Replacements in a minibinder against bacterial NusB

The target was the bacterial transcription antitermination protein NusB.

Target sequence: MSRRSRGREVALQLLYEREHNARMDRAALEQFARERIRDESIREFCLLLFDGVVAQVADIDAKIAAAAENWRVSRMTTVDRNILRLGAFELLFMRDTPAAVVFDEAIELARRYGSGDSSAFVNGVLDRLGQESGVGRQEAVVMGPESGVGSQESGVSSQESVVNGVDSECNRDGANANH

Starting minibinder: MITAETMKERFKEKFGEEALEEFLDIVEGDDEEFARLADRLAETPEGFARLDFLIGVWMFVRFEQEEAAR

All structures and outcomes here were computed rather than measured, with each effect inferred by comparing predicted interfaces.

The first variant, Ala42Asn/Phe48Asp/Phe60Gly, ranked far below the starting design and was dropped. In the original binder, the Ala42 backbone hydrogen-bonded to target Arg75, Phe48 lay against the target loop from Arg75 to Thr77, and Phe60 rested on target Gln13 and Tyr16. The variant could not be placed reliably on NusB. Removing both aromatic rings was a plausible cause, though no single replacement could be blamed.

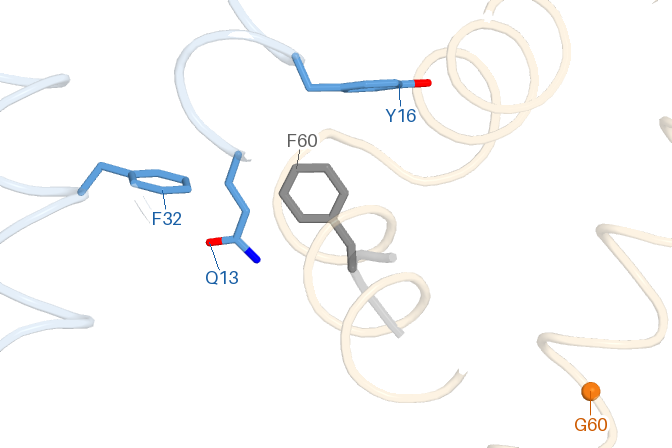
Phe60Gly overlaid on the earlier pose, with the old side chain in gray, the new residue in orange and target Gln13, Tyr16 and Phe32 in blue. Only one of the repeated predictions is pictured each time, with dashes for its possible hydrogen bonds; the text follows the consensus of the predictions, so the two can differ.

Phe53Leu was predicted to bind more tightly and became the working design. Both side chains, in the binder's fourth helix, only grazed target Tyr16, so direct contact did not explain the gain. Elsewhere, binder Arg10 settled against target His20 and binder Trp58 hydrogen-bonded to the backbone of target Arg112, suggesting a small shift in fit.

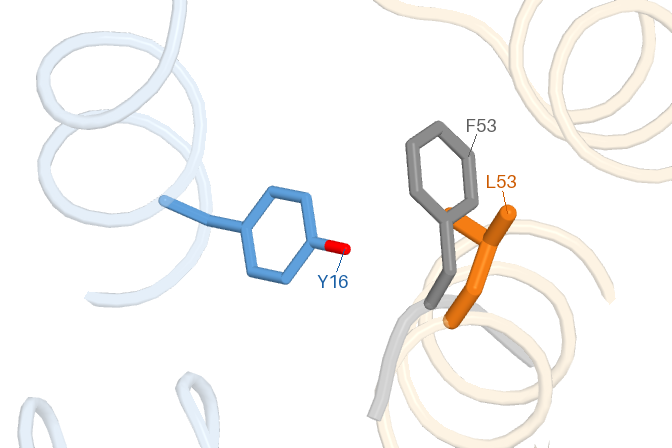
Phe53Leu beside target Tyr16.

Ile55Asn ranked far lower, leaving the working design unchanged. The isoleucine, also in the fourth helix, had nestled against target Thr77, Val79 and Ser115, whereas the variant gave no dependable complex. A short amide was probably unable to fill that space or compensate with hydrogen bonds.

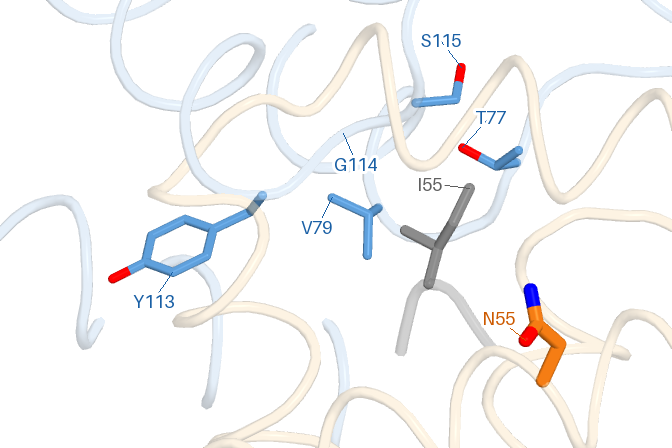
Ile55Asn overlaid on the earlier pose, near target Thr77, Val79 and Ser115.

Phe63Asn outperformed the working design in silico and was carried forward. Near the end of the fourth helix, the ring had spread across target Arg6, Glu9, Val10, Gln13 and Arg36. Asparagine covered less surface but hydrogen-bonded to Gln13 and Arg36, which may have repaid the lost packing on this largely polar patch.

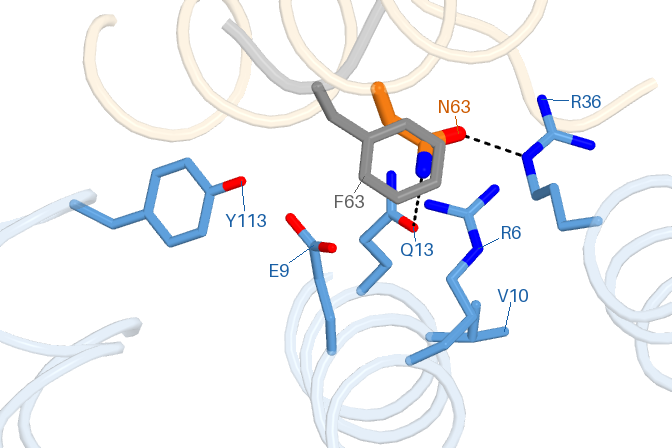
Phe63Asn among target Arg6, Glu9, Val10, Gln13 and Arg36.

Arg10Leu/Phe48Val/Trp58Tyr was predicted to bind more weakly and was set aside. Leucine in the binder's first helix gave up the salt bridge to target Glu17 and only brushed His20. Valine still reached target Arg75 but not Met76 or Thr77, and tyrosine kept the contact with target Tyr113 without the hydrogen bond to the Arg112 backbone. Each replacement lost something, and their shares could not be separated.

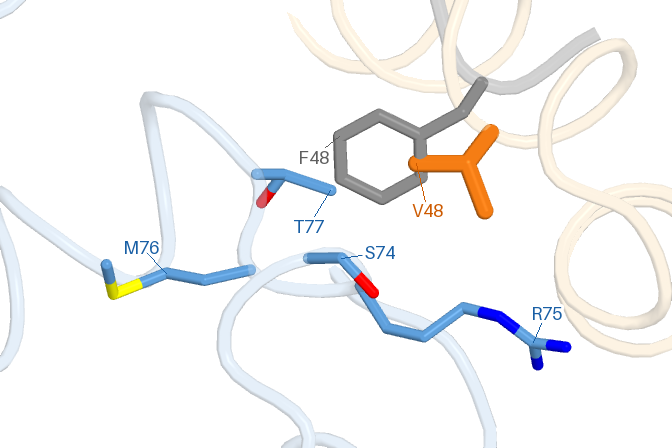
Phe48Val beside target Arg75, Met76 and Thr77.

Ala42Arg/Trp58Arg/Asn63Phe ranked higher and became the working design. In the binder's third helix, Ala42 had by then been only skimming target Arg75, whereas arginine hydrogen-bonded with that residue, including its backbone, and with Ser115. Arg58 traded the tryptophan's contacts with target Arg112 and Tyr113 for a hydrogen bond to the Gly114 backbone. Phe63 regained its broad footprint in place of the asparagine's hydrogen bonds. Long hydrogen-bond donors seemed well suited to the target's loops, but the gain belonged to the combination and did not show that phenylalanine beat asparagine.

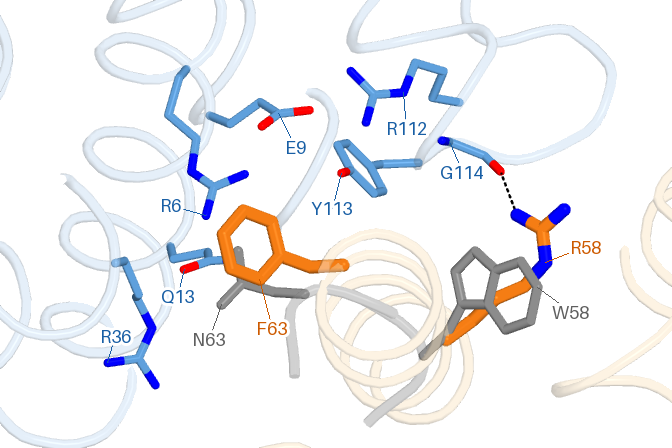
Asn63Phe and Trp58Arg with target Arg6, Glu9, Gln13, Arg36, Arg112, Tyr113 and Gly114.

Glu67Asp left the ranking essentially unchanged and was not adopted. At the end of the fourth helix, either acid formed a salt bridge with target Arg6. The flexible arginine could presumably accommodate the shorter partner.

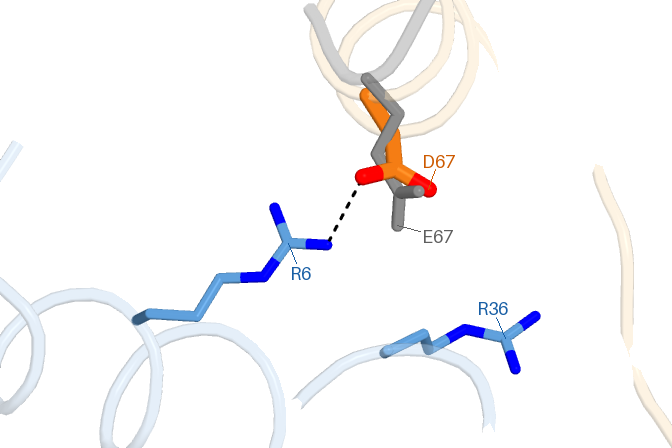
Glu67Asp near target Arg6 and Arg36.

Phe63Arg underperformed in silico, so the phenylalanine stayed. Arginine formed a salt bridge with target Glu9 and still touched Gln13, but it lost the ring's packing against Arg6, Val10 and Arg36 and brought a positive charge close to Arg6. Since neutral asparagine had done well here earlier, repulsion was a likelier explanation than polarity itself.

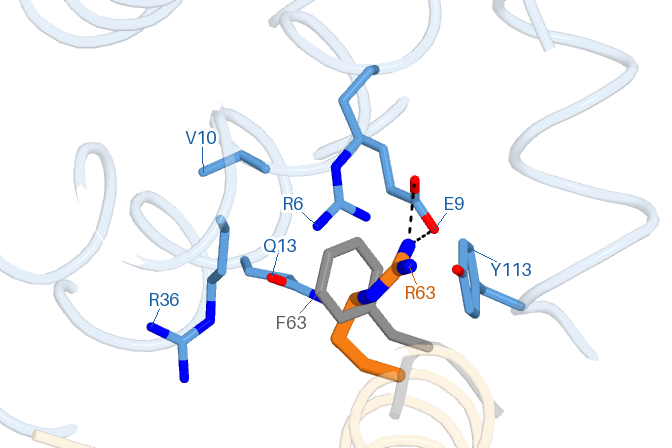
Phe63Arg among target Arg6, Glu9, Val10, Gln13 and Arg36.

Arg58Glu ranked lower and was discarded. Arginine had hydrogen-bonded to the backbone of target Gly114, while glutamate found no lasting partner. A carboxylate cannot donate to a backbone carbonyl, which may explain the drop, although the salt bridge between binder Arg10 and target Glu17 also disappeared.

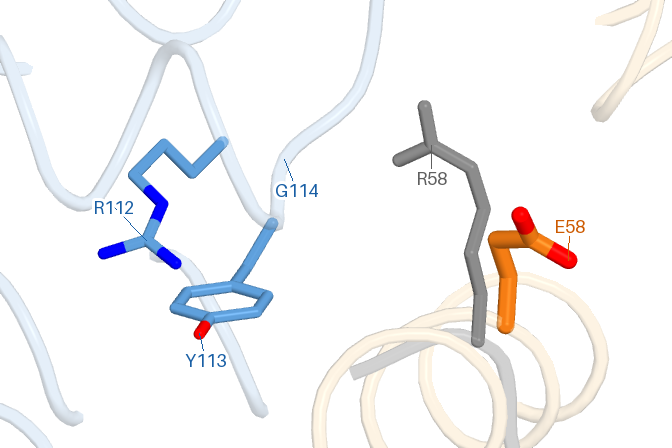
Arg58Glu beside target Arg112, Tyr113 and Gly114.

Glu66Asp made no appreciable difference to predicted binding and was not kept. Late in the fourth helix, the glutamate had paired with target Arg112 while sitting close to the like-charged Glu9. Aspartate preserved the salt bridge and avoided that close approach, with no evident benefit.

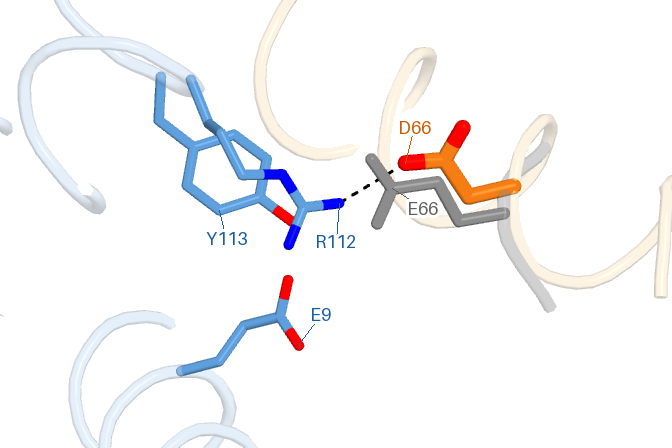
Glu66Asp with target Glu9 and Arg112.

Ile55Pro fell far below the working design in the ranking and was dropped. The isoleucine had been in contact with target Thr77 and Val79, and with proline no convincing binding arrangement emerged. Proline lacks the backbone amide hydrogen that a helix needs, so it probably distorted the main binding helix as well as shortening the side chain.

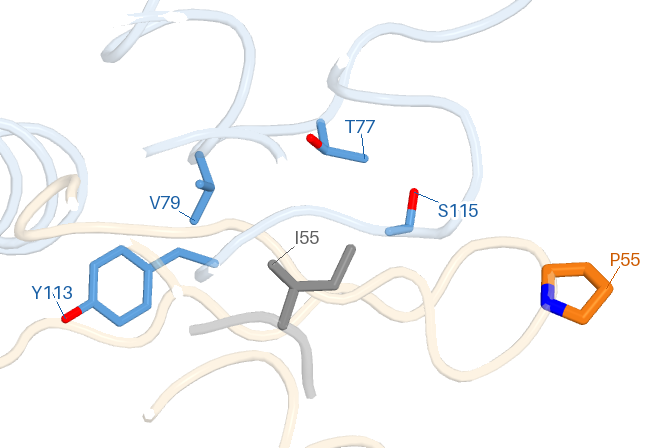
Ile55Pro overlaid on the earlier pose, near target Thr77 and Val79.

Ile55Gln ranked about level with the working design, which kept its isoleucine. Glutamine preserved the packing against target Thr77 and Val79, touched Gly114, and hydrogen-bonded to Thr77, Asp80 and the Tyr113 backbone. The contrast with asparagine, tried in an earlier background, suggested that an extra methylene let the amide fill the space and reach polar partners. Those bonds brought no net gain, perhaps because burying an amide means stripping away its water.

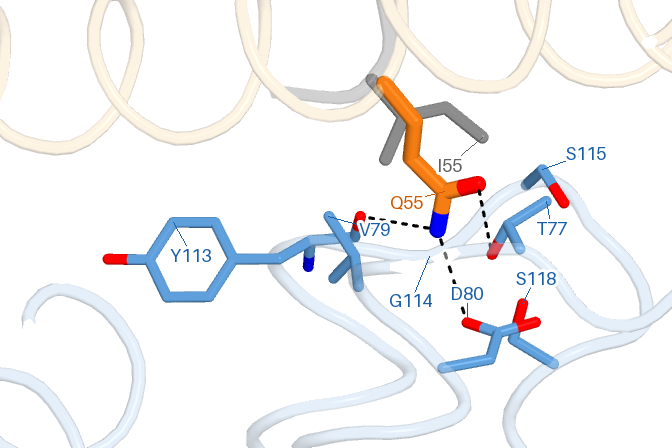
Ile55Gln among target Thr77, Val79, Asp80, Tyr113 and Gly114.

Met59Asn was predicted to bind far more weakly and was rejected. From the middle of the fourth helix, methionine had reached into a hydrophobic cluster of target Leu12, Tyr16, Val79 and Tyr113. Asparagine kept only Tyr113, adding a hydrogen bond to its backbone. That bond was apparently a poor exchange for a long nonpolar side chain filling the site.

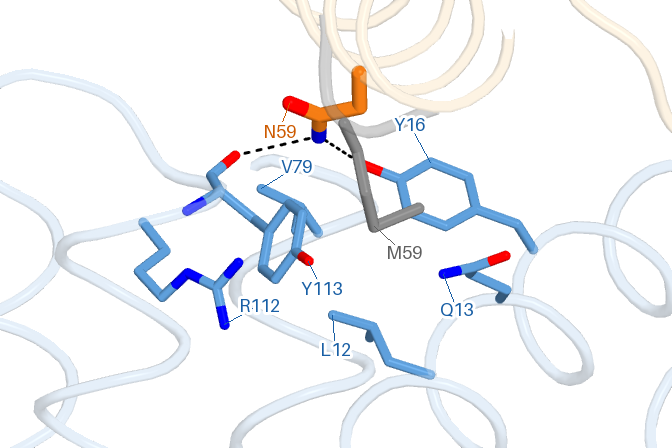
Met59Asn among target Leu12, Tyr16, Val79 and Tyr113.

Arg42Phe underperformed by a wide margin in silico, and the arginine was retained. Its hydrogen bonds had linked the binder to target Arg75 and Ser115, whereas the variant's position on NusB was left uncertain. A phenyl ring cannot make side-chain hydrogen bonds, but alanine had been tolerated here, so rigid bulk was probably part of the problem.

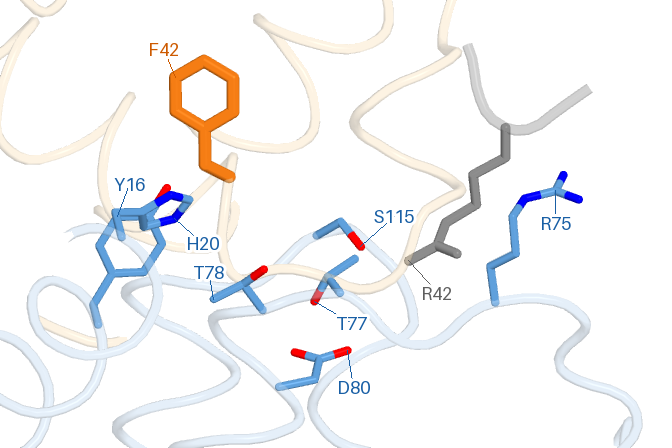
Arg42Phe overlaid on the earlier pose, near target Arg75, Thr77 and Ser115.

Phe34His/Ala35Leu/Phe63Tyr ranked lower and was not carried forward. In the binder's third helix, Phe34 and Ala35 had only skirted the target loop from Gly114 to Gly116. Histidine leaned on Ser115 and hydrogen-bonded to the Gly116 backbone, and leucine rested against Gly116. Tyrosine kept most of the phenylalanine's contacts but missed target Val10, and binder Ile55 lost touch with target Thr77. Those losses may have outweighed the new loop contacts, though the cause was not isolated.

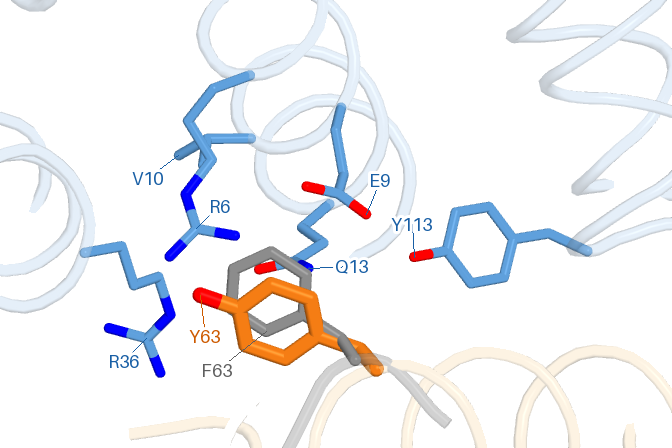
Phe63Tyr among target Arg6, Glu9, Val10, Gln13 and Arg36.

Leu53Phe performed about the same in silico, and the leucine stayed. Leucine had made only glancing contact with target Tyr16, and the restored ring did little more with Tyr16 and His20. Since reversing the earlier replacement had no clear cost, its benefit seemed to depend on the surrounding sequence.

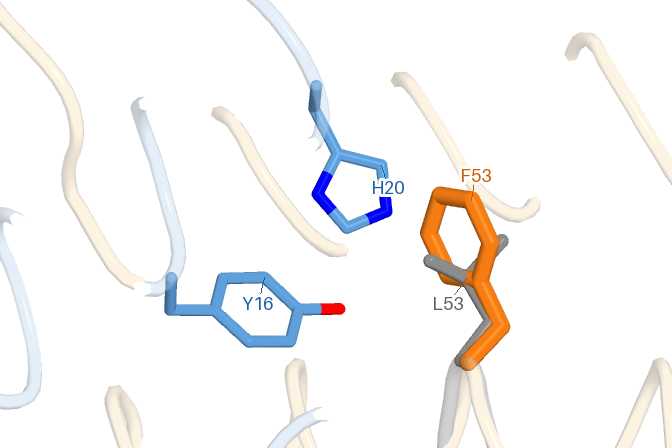
Leu53Phe beside target Tyr16 and His20.

Arg10Glu neither raised nor lowered the ranking appreciably and was not adopted. The charge reversal removed the salt bridge to target Glu17, but glutamate hydrogen-bonded to His20, which arginine had rested against. The binder's Ile2 backbone also picked up a hydrogen bond to Glu17. The salt bridge therefore appeared replaceable.

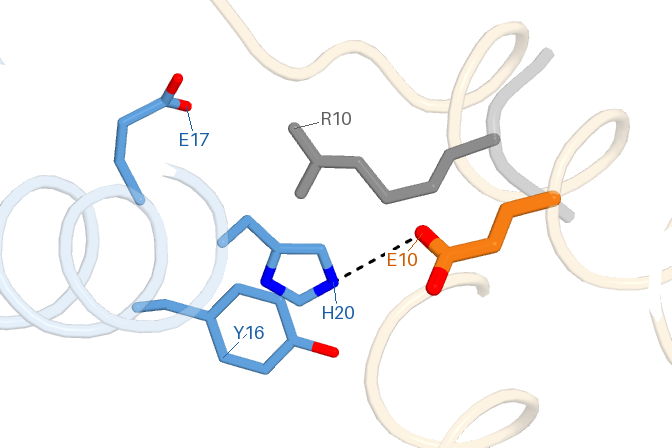
Arg10Glu with target Tyr16, Glu17 and His20.

The best design overall carried Ala42Arg/Phe53Leu/Trp58Arg, with position 63 back at its original phenylalanine. It ranked far higher than the starting design, and its interface was predicted with confidence.

Final sequence: MITAETMKERFKEKFGEEALEEFLDIVEGDDEEFARLADRLRETPEGFARLDLLIGVRMFVRFEQEEAAR

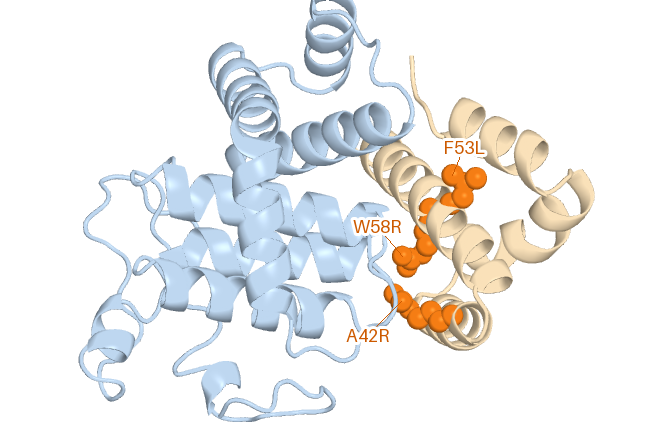
The final complex, with NusB in pale blue, the binder in pale orange and the side chains that differ from the start as orange spheres.

The predictions favored a binder whose fourth helix stayed intact and filled the nonpolar site formed by target Leu12, Tyr16, Val79 and Tyr113. That called for a long hydrophobic side chain such as methionine at binder position 59, and at 55 one able to cover target Thr77 and Val79, either isoleucine or glutamine. Binder Phe48 and Phe60 supplied flanking packing but were changed only in combinations, while Asp52, hydrogen-bonded to target Thr78, went untested.

Around that core, the predictions favored arginine at binder positions 42 and 58, hydrogen-bonding to the target loops at Arg75 and at Gly114 and Ser115. Position 63 accepted a broad phenylalanine ring or, in an earlier background, a hydrogen-bonding asparagine. Either acid served at 66 and 67, opposite target Arg112 and Arg6, and positions 10 and 53 allowed some latitude. The choices to avoid, on these predictions, were asparagine at 55 or 59, proline at 55, phenylalanine at 42, glutamate at 58 and arginine at 63.